A minibinder against the HTH merR-type domain-containing protein from Bacteria

The target is a bacterial HTH merR-type domain-containing protein, possibly shown here as only one domain of the full chain. Proteins of the MerR family are typically transcriptional regulators that bind DNA through a helix-turn-helix. All structures and outcomes described below were computed from models and interface scoring; none was measured in an experiment.

Target sequence: MKSFFTPKEVARIIDISYRQIQYWDKTNFIKPSYRRKSKYRLYTFTDLFQLKISKVLRKHGFSIQKLRTTIENLRKLLPQVNHPLIELTFLIDEHKILVFNGDVVMDEKAGESYIKFRVKNLRTEVDSIYPSVETSSFISENRVSFG

The binder is a 94-residue helical minibinder. Both chains are numbered sequentially from their first residue.

Starting design: SKRRRIRSILDSLLDTLEYLADAVRGNPRLRREVRRARARVRRLRREVETAPPERLFDLLKEGAQATNPVQNSIYNELGGERYYAIRERLRRRR

Here is the predicted structure of the unmutated complex.
């Protein structure tokens, strides 16, 4: 499985501009976990997750300050969970965030006033863009975006 | 509505805990932990019907707090591949 990403690959997967990626790095919001001589930046899957959820939250009206607070709180939550990140589900409701270990099924008639993010869906999106032999089986499944 | 959403999520947690209880029948400690978590979530599920709107998110937060630790314990006992195979089977039943 692909586990490290250049800024160009991040831009492709997350669908944000290279300028936005650099800005979030420069302002210490979401930085690449690895640098090799200031020219080479590598984002981990965890970094990619933070970028993806940040884009989703901005689309749903989070201010920049609220977004930074949310990501900071998320970073505090992740070490407390003894599951791989890929298996987590996040619920965001009224600018509050909860983590669940595994999927959470919800009544679709409950409306669109909250966001459900299964991290496995991001993994599927990555594998669809950068396929491998095992990843090809994931590509045949429906991908669920945040609603 | 928010109440319907929270109710649905708590029901999902109860279904998950019941399914996982079968997976740990041979482990008395884990079985007791699951029973305790189910009892907590059942109380929350009953409270959701009368709780004021400002309480609803807290009920969900308490549901996560009740279920995540026991799920961690079961994950550690079974290993990731076995645990998530069980979770996937539950998902497909719905």
């Amino acid at each position: 499985m692909k586990s490290f990403f250049t800024p160009k690959e991040v831009a492709r997967i997350i669908d944000i501009s290279y300028r936005q990626i650099q800005y979030w790095d420069k302002t210490n919001f979401i930085k690449p976990s690895y640098r090799r001589k200031s020219k080479y930046r590598l984002y981990t899957f965890t970094d990619l997750f933070q970028l993806k959820i940040s884009k989703v939250l901005r689309k749903h009206g989070f201010s920049i300050q609220k977004l930074r607070t949310t990501i900071e709180n998320l970073r505090k939550l992740l070490p407390q969970v003894n599951h791989p990140l890929i298996e987590l589900t996040f619920l965001i409701d009224e600018h509050k965030i909860l983590v669940f270990n595994g999927d959470v099924v919800m009544d679709e008639k409950a409306g669109e006033s909250y966001i459900k993010f299964r991290v496995k869906n991001l993994r599927t999106e990555v594998d669809s863009i950068y396929p491998s032999v095992e990843t090809s089986s994931f590509i045949s499944e429906n991908r669920v975006s945040f609603g | 509505s928010k109440r319907r959403r929270i109710r649905s999520i708590l029901d999902s947690l109860l279904d998950t805990l019941e399914y996982l209880a079968d997976a740990v029948r041979g482990n008395p400690r884990l079985r007791r932990e699951v029973r305790r978590a189910r009892a907590r979530v059942r109380r929350l599920r009953r409270e959701v019907e009368t709780a004021p709107p400002e309480r609803l998110f807290d009920l969900l937060k308490e549901g996560a707090q009740a279920t995540n630790p026991v799920q961690n314990s079961i994950y550690n006992e079974l290993g990731g591949e076995r645990y998530y195979a069980i979770r996937e089977r539950l998902r497909r039943r719905r």

The site on the target combines a strand region, from about Leu91 to Asn101, with the loops on either side of it. Target Leu91, Leu98 and Phe100 offer greasy surface, while target Asp93 and Lys96 add charge. One flanking loop holds target Asn82, His83 and Pro84; the other runs from target Gly102 through Val104, Val105 and Met106 towards Tyr114. In the starting model, binder helix 1 lay against the second loop with Ser8, Ile9, Ser12 and Leu13. Binder helix 3 crossed the strands with Phe57, Leu60, Lys61 and Ala64, then reached the first loop with Asn72 and Tyr75. Helix 4 added Tyr83, Tyr84 and Arg87.

The first variant combined two substitutions, Asn68 to Glu on helix 3 and Arg91 to Glu on helix 4. It was strongly disfavored by the calculation, and the starting design remained the best so far. Binder Asn68 had been well used: its side chain hydrogen-bonded to the backbone of target Val99 and Asn101, and its own backbone bonded to Asn101 as well. Arg91 sat near target Arg118, a like-charge pairing. The variant could not be placed with confidence, so no new contacts can be read. A likely factor is that Glu lacks the amide group of Asn, though the two changes were not separated.

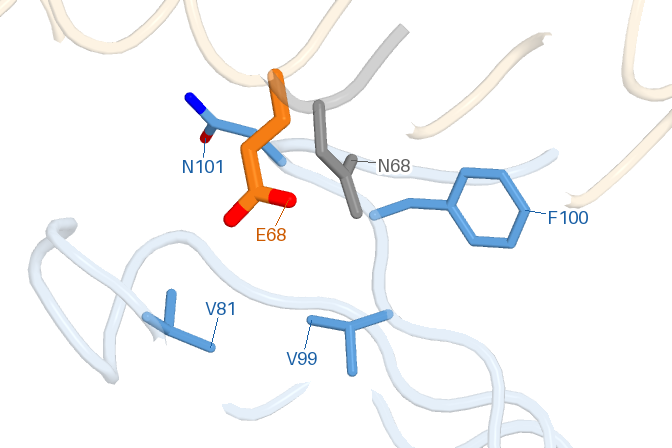
Asn68 to Glu on the binder, with the old side chain in gray, the new one in orange and target residues Val81, Val99, Phe100 and Asn101 in blue. Throughout, dashed lines are the polar contacts of just the one model drawn; the text follows the consensus of the predictions, so the two can differ.

Next came Gln71 to Ser on helix 3 with Arg94 to Glu in the C-terminal loop. Predicted affinity was much lower, and the starting design was kept. Gln71 had rested against target Asn101, and Arg94 against target Val105. The model gave no reliable placement for the pair. Ser is shorter than Gln and probably reaches Asn101 less well, but the charge reversal at 94 may have mattered as much.

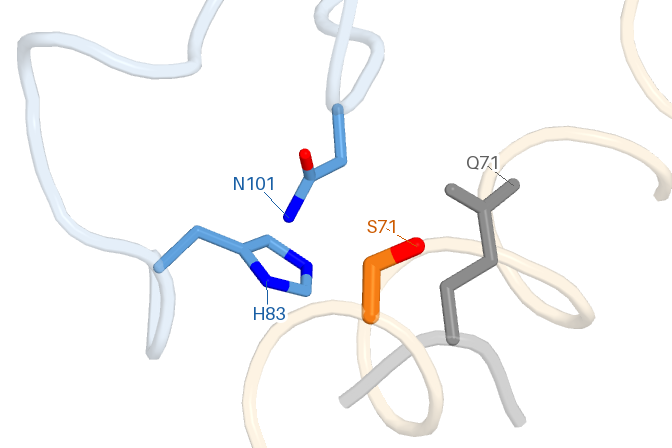
Gln71 to Ser on the binder, shown with target residues His83 and Asn101.

The following variant carried Lys2 to Asn, near the N-terminus, and Asn72 to Ala on helix 3. The calculation predicted much weaker binding, so neither substitution was carried forward. Lys2 had made only slight contact with target Asp93. Asn72 did more, lying against target Asn82 and hydrogen-bonding to target His83. Ala cannot make a side-chain hydrogen bond, which plausibly contributed to the loss, although the binding pose was again too uncertain to inspect.

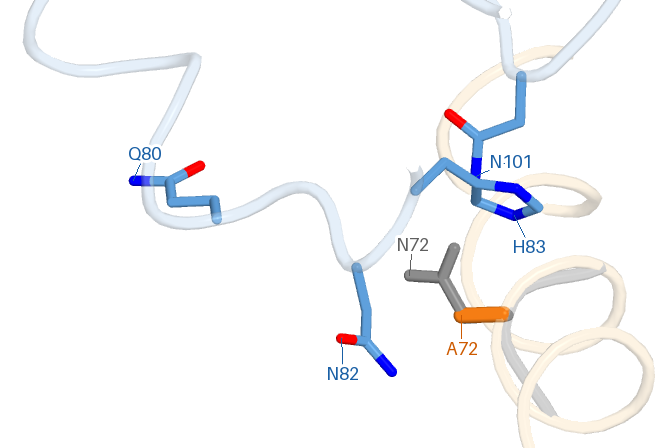
Asn72 to Ala, laid onto the earlier design's pose, with target residues Gln80, Asn82, His83 and Asn101.

Ile9 to Leu on helix 1 was then tried together with Pro69 to Arg on helix 3. This too was heavily disfavored, leaving the starting design in place. Ile9 had packed among target Leu91, Val104 and Met106, whereas Pro69 had no steady contact with the target. Ile and Leu are both hydrophobic and similar in size, so the contacts do not explain such a large drop, and without a dependable pose for the variant the cause stays open.

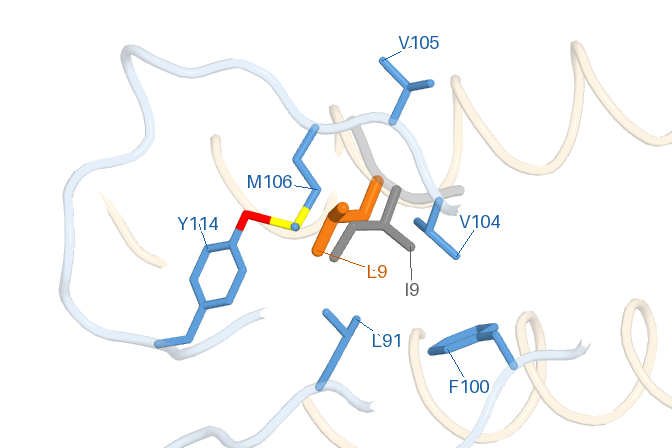
Ile9 to Leu, laid onto the earlier design's pose, with target residues Leu91, Phe100, Val104, Val105, Met106 and Tyr114.

Leu13 to Gln on helix 1 and Asn76 to Met on helix 3 made up the next variant. Binding was predicted to weaken greatly, and the starting design stayed ahead. Leu13 had packed against the ring of target Phe100; Asn76 had only grazed target Asn82. Putting a polar Gln against an aromatic ring is a reasonable suspect, but the model settled on no trustworthy arrangement, and Met76 cannot be cleared.

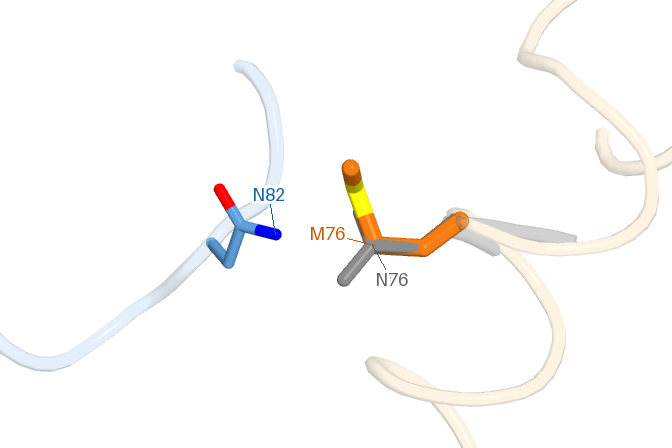
Asn76 to Met, laid onto the earlier design's pose, with target residue Asn82.

Another variant paired Arg5 to Thr, in the N-terminal loop, with Leu60 to Phe on helix 3. Its predicted affinity was far lower, so the starting design was retained. Arg5 had packed on target Ala110 and Tyr114 and hydrogen-bonded to target Ser113. Leu60 had filled a place beside target Leu98 and Phe100. Thr is much shorter than Arg and probably could not keep all of those contacts; what Phe60 did is unknown, since the predicted complex was unreliable.

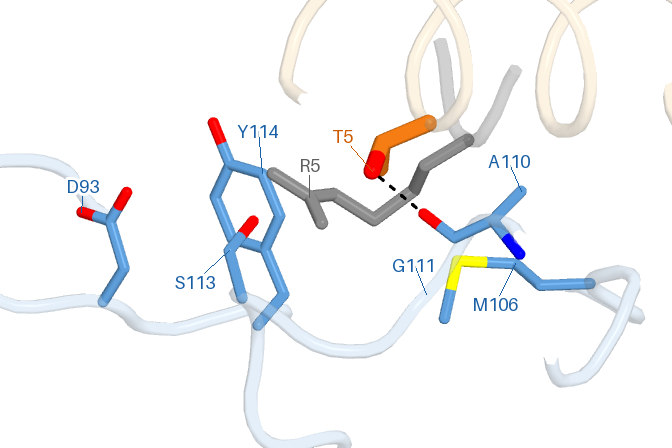
Arg5 to Thr on the binder, with target residues Asp93, Met106, Ala110, Gly111, Ser113 and Tyr114.

Ser12 to Glu on helix 1 and Tyr84 to Phe on helix 4 were tested together. The calculation came out strongly against them, and both were dropped. The Ser12 side chain had hydrogen-bonded to the backbone of target Val105 while packing on Val104 and Val105. Tyr84 had hydrogen-bonded to target His83 and lain against target Glu87. No confident complex emerged. Glu is larger than Ser as well as charged, so crowding against the two valines is one possible reason.

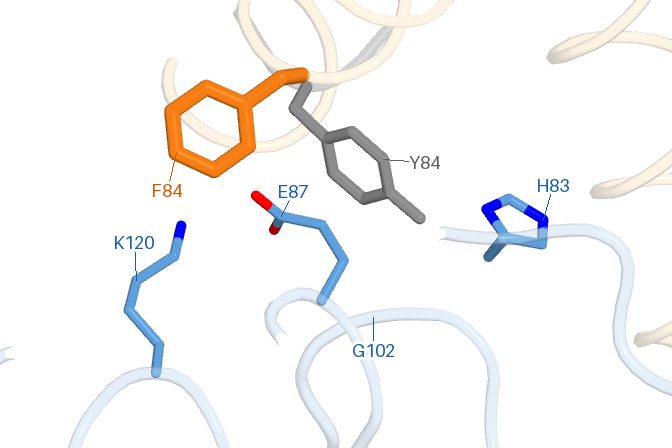
Tyr84 to Phe, laid onto the earlier design's pose, with target residues His83, Glu87, Gly102 and Lys120.

Position 12 was changed again, this time Ser12 to Gln, alongside Tyr83 to Ile on helix 4. Once more binding was predicted to be much weaker, with the starting design unchanged as the reference. Tyr83 had packed on target His83, and Ser12 had the valine contacts already described. Gln is uncharged but, like Glu, larger than Ser, which fits the idea that this spot has little room. The partner substitution and the lack of a firm pose keep that tentative.

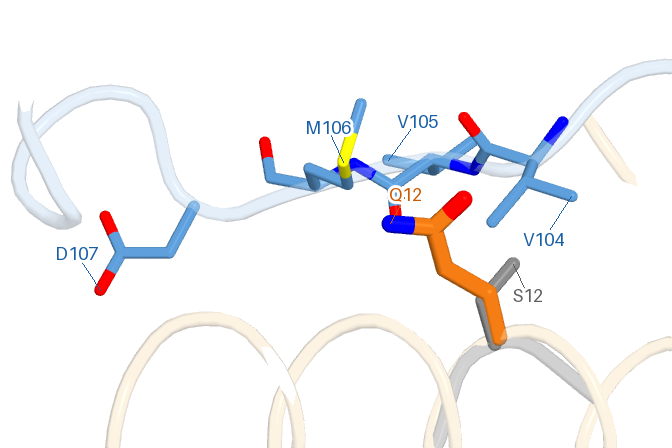
Ser12 to Gln, laid onto the earlier design's pose, with target residues Val104, Val105, Met106 and Asp107.

Leu60 to Tyr on helix 3 accompanied Arg87 to Tyr on helix 4. The pair was predicted to weaken binding by a wide margin and was not kept. Leu60 had packed on target Leu98 and Phe100, while the Arg87 side chain had hydrogen-bonded to the backbone of target Asn101 and Asp103 and packed on Gly102. With no settled pose to examine, the simplest inference is that losing the long, charged Arg87 side chain cost those hydrogen bonds; the bulkier ring at 60 may also have hurt.

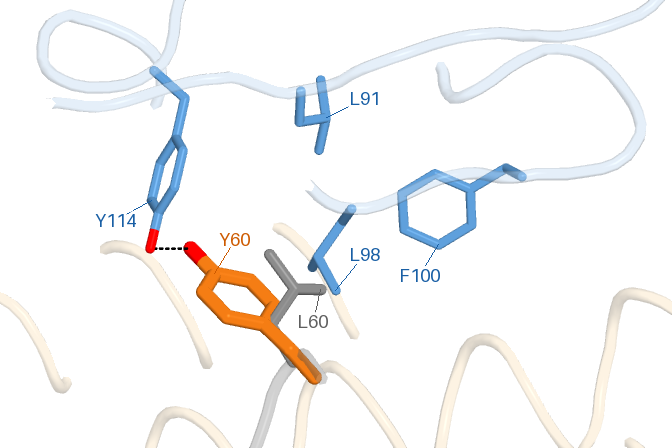
Leu60 to Tyr on the binder, with target residues Leu91, Leu98, Phe100 and Tyr114.

The next variant joined Lys2 to His with Arg94 to Phe, both in the binder's terminal loops. It was disfavored by a large margin, and the starting design carried on. Lys2 had only a weak contact with target Asp93, and Arg94 packed on target Val105. A hydrophobic Phe might have been expected to suit a valine, so these contacts give no clear reason for the result, and the model offered no dependable alternative pose.

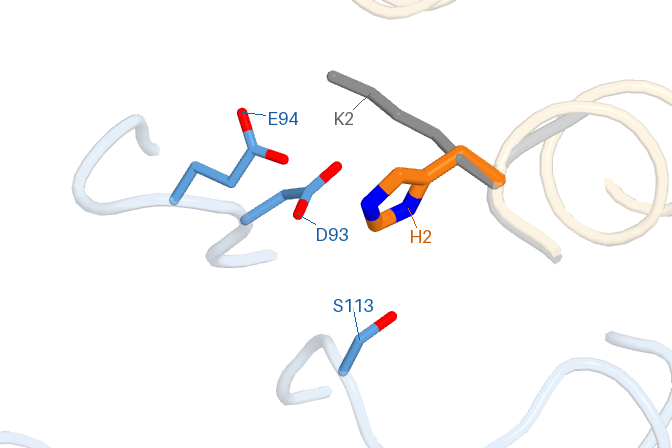
Lys2 to His, laid onto the earlier design's pose, with target residues Asp93, Glu94 and Ser113.

On helix 4, Tyr84 to Phe returned with Arg87 to Asn. Predicted affinity fell sharply again, and the starting design held its place. The old side chains had linked helix 4 to both flanking loops, Tyr84 through target His83 and Arg87 through the backbone of target Asn101 and Asp103. Asn is polar but much shorter than Arg, so it probably could not span the same distance. The variant's own contacts could not be determined.

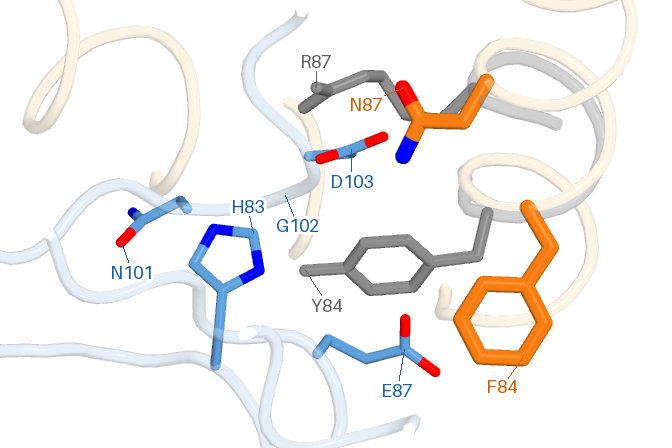
Tyr84 to Phe and Arg87 to Asn, laid onto the earlier design's pose, with target residues His83, Glu87, Asn101, Gly102 and Asp103.

Ile6 to Ala in the N-terminal loop was combined with Phe57 to Trp on helix 3. This variant was strongly favored by the calculation and became the best design so far. Phe57 had packed on target Asp93, Lys96 and Leu98; Trp57 kept all three and added Leu91 and Ile97. Position 6 had no steady target contact before or after. The larger aromatic surface of Trp is the likeliest source of the gain. Still, the pose shifted: Asn72 now hydrogen-bonded to the backbone of target Leu77, while Leu60 lost its packing on Leu98 and Phe100, so Ala6 may have played some part.

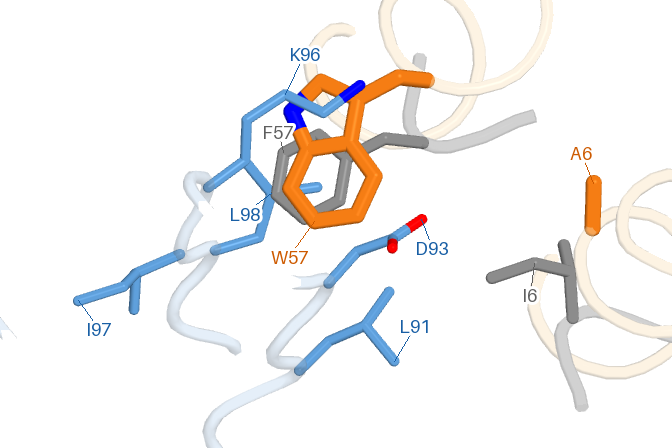
Phe57 to Trp and Ile6 to Ala on the binder, with target residues Leu91, Asp93, Lys96, Ile97 and Leu98.

Position 57 was then revisited on this new background, Trp57 to Gln, together with Tyr84 to Trp on helix 4. The prediction was far weaker binding, and the Trp57 design was kept. Trp57 had been covering five target residues, from Leu91 to Leu98, and Tyr84 was packing on target His83 and Leu85. Gln is smaller, polar and not aromatic, so it probably covers this surface poorly. The model found no confident pose, and the change at 84 could share the blame.

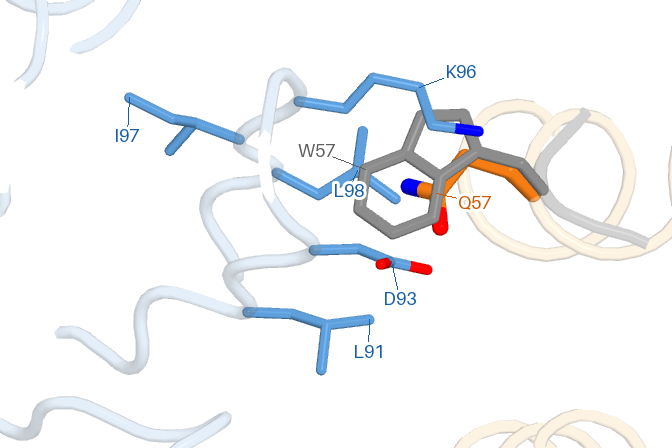
Trp57 to Gln, laid onto the earlier design's pose, with target residues Leu91, Asp93, Lys96, Ile97 and Leu98.

Ala6 to Arg in the N-terminal loop came with Glu54 to Ala on helix 3. Together they were predicted to strengthen binding, a plain gain, and this variant became the best design so far. Neither residue steadily touched the target, before or after. The pose shifted instead: Trp57 gained packing on target Ile92 and Tyr114, and Ile9 on target Glu112, while salt bridges from Lys2 and Arg5 to target Asp93 and from Arg4 to target Asp107 disappeared. The added packing may have outweighed the lost salt bridges, but the contacts do not show how either substitution caused the shift.

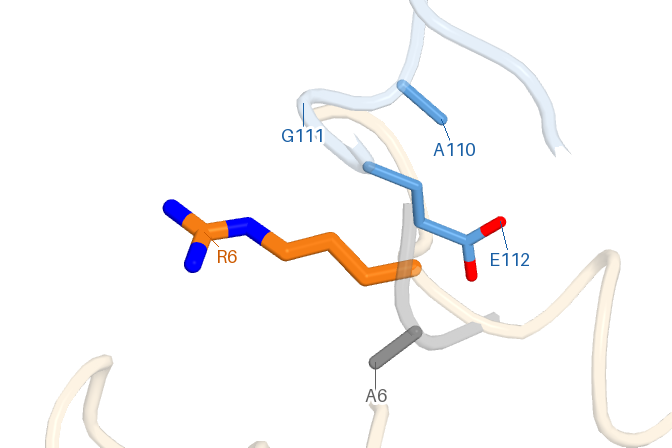
Ala6 to Arg, with the old binder laid onto the new pose, and target residues Ala110, Gly111 and Glu112.

Arg7 to Leu in the N-terminal loop was joined by Val34 to Ala on helix 2. Predicted affinity was lower, so the previous design remained the best so far. Arg7 had made only slight contact with target Glu112, and Leu7 made no steady one; Val34 faced no target residue in either version. The pose moved back in part: Lys2 and Arg6 formed salt bridges with target Asp93, and Arg4 with Asp107, while Trp57 lost Ile92 and Tyr114 and Ile9 lost Glu112. This suggests that the packing counted for more than the salt bridges.

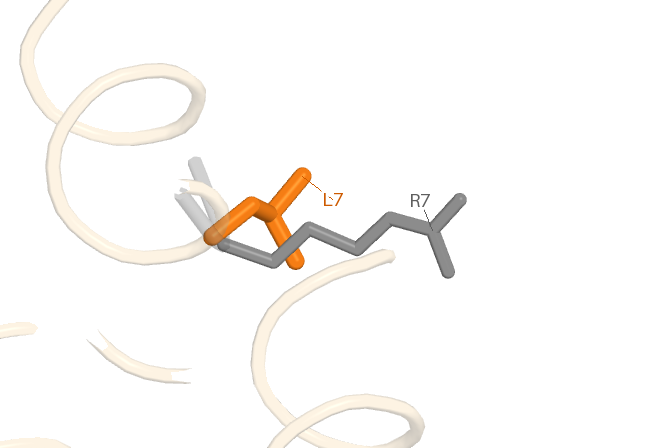
Arg7 to Leu, with the old binder laid onto the new pose and no target residue close enough to be drawn.

Val34 to Ala appeared again, now with Tyr19 to Phe on helix 1. The calculation put this variant about level with the best design so far, which was therefore kept. Neither position had steady target contact in either version, which fits the small effect. Minor contacts were exchanged: Ile9 gained target Leu91 and Tyr83 a hydrogen bond to target Asn101, while Ser12 lost its packing on Val105 and Asn68 its backbone hydrogen bond to Asn101. Since Val34 to Ala was tolerated here, Arg7 to Leu is the likelier cause of the previous drop.

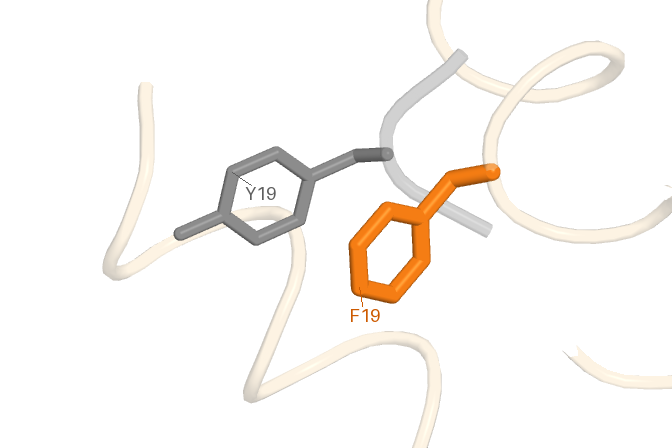
Tyr19 to Phe on the binder, with no target residue close enough to be drawn.

The overall best was the variant that introduced Arg6 and Ala54 on top of Trp57. It differs from the starting design at those three positions, and its predicted affinity is much higher.

Final design: SKRRRRRSILDSLLDTLEYLADAVRGNPRLRREVRRARARVRRLRREVETAPPARLWDLLKEGAQATNPVQNSIYNELGGERYYAIRERLRRRR

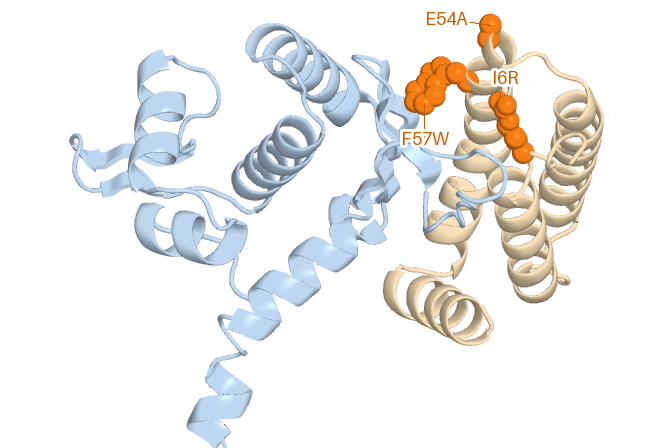
The whole final complex, with the target in pale blue, the binder in pale orange and the side chains that differ from the start as orange spheres.

What the predictions favor at this site is, first, a large aromatic side chain at binder position 57, over the target strands. Trp did better than Phe, and Gln did far worse, though every test there included a second substitution. In the final model Trp57 reaches target Leu91, Ile92, Asp93, Lys96, Ile97, Leu98 and Tyr114. Around it, hydrophobic residues at 9 and 13 suit target Phe100, Val104 and Met106. Leu is the safer choice at 60, since Phe and Tyr both came with large losses.

Along the target's loops and strand edge, the interface wants side chains that can hydrogen-bond. Asn68 and Arg87 bond to the target backbone, Asn72 bonds to both backbone and His83, and Ser12 meets the backbone of Val105 where a small residue seems to be needed. Keeping Tyr at 84 is also prudent, because Phe and Trp both appeared only in losing pairs.

The things to avoid are larger side chains at 12, shortened or uncharged replacements for Arg87, and a polar residue at 57 or 13. Salt bridges from the N-terminal loop should not be bought at the expense of packing around Trp57. These cautions carry real doubt: the substitutions came in pairs, and most of the losing variants had no reliable pose. The benefit of Arg6 with Ala54 is likewise a joint result, without a direct contact to explain it.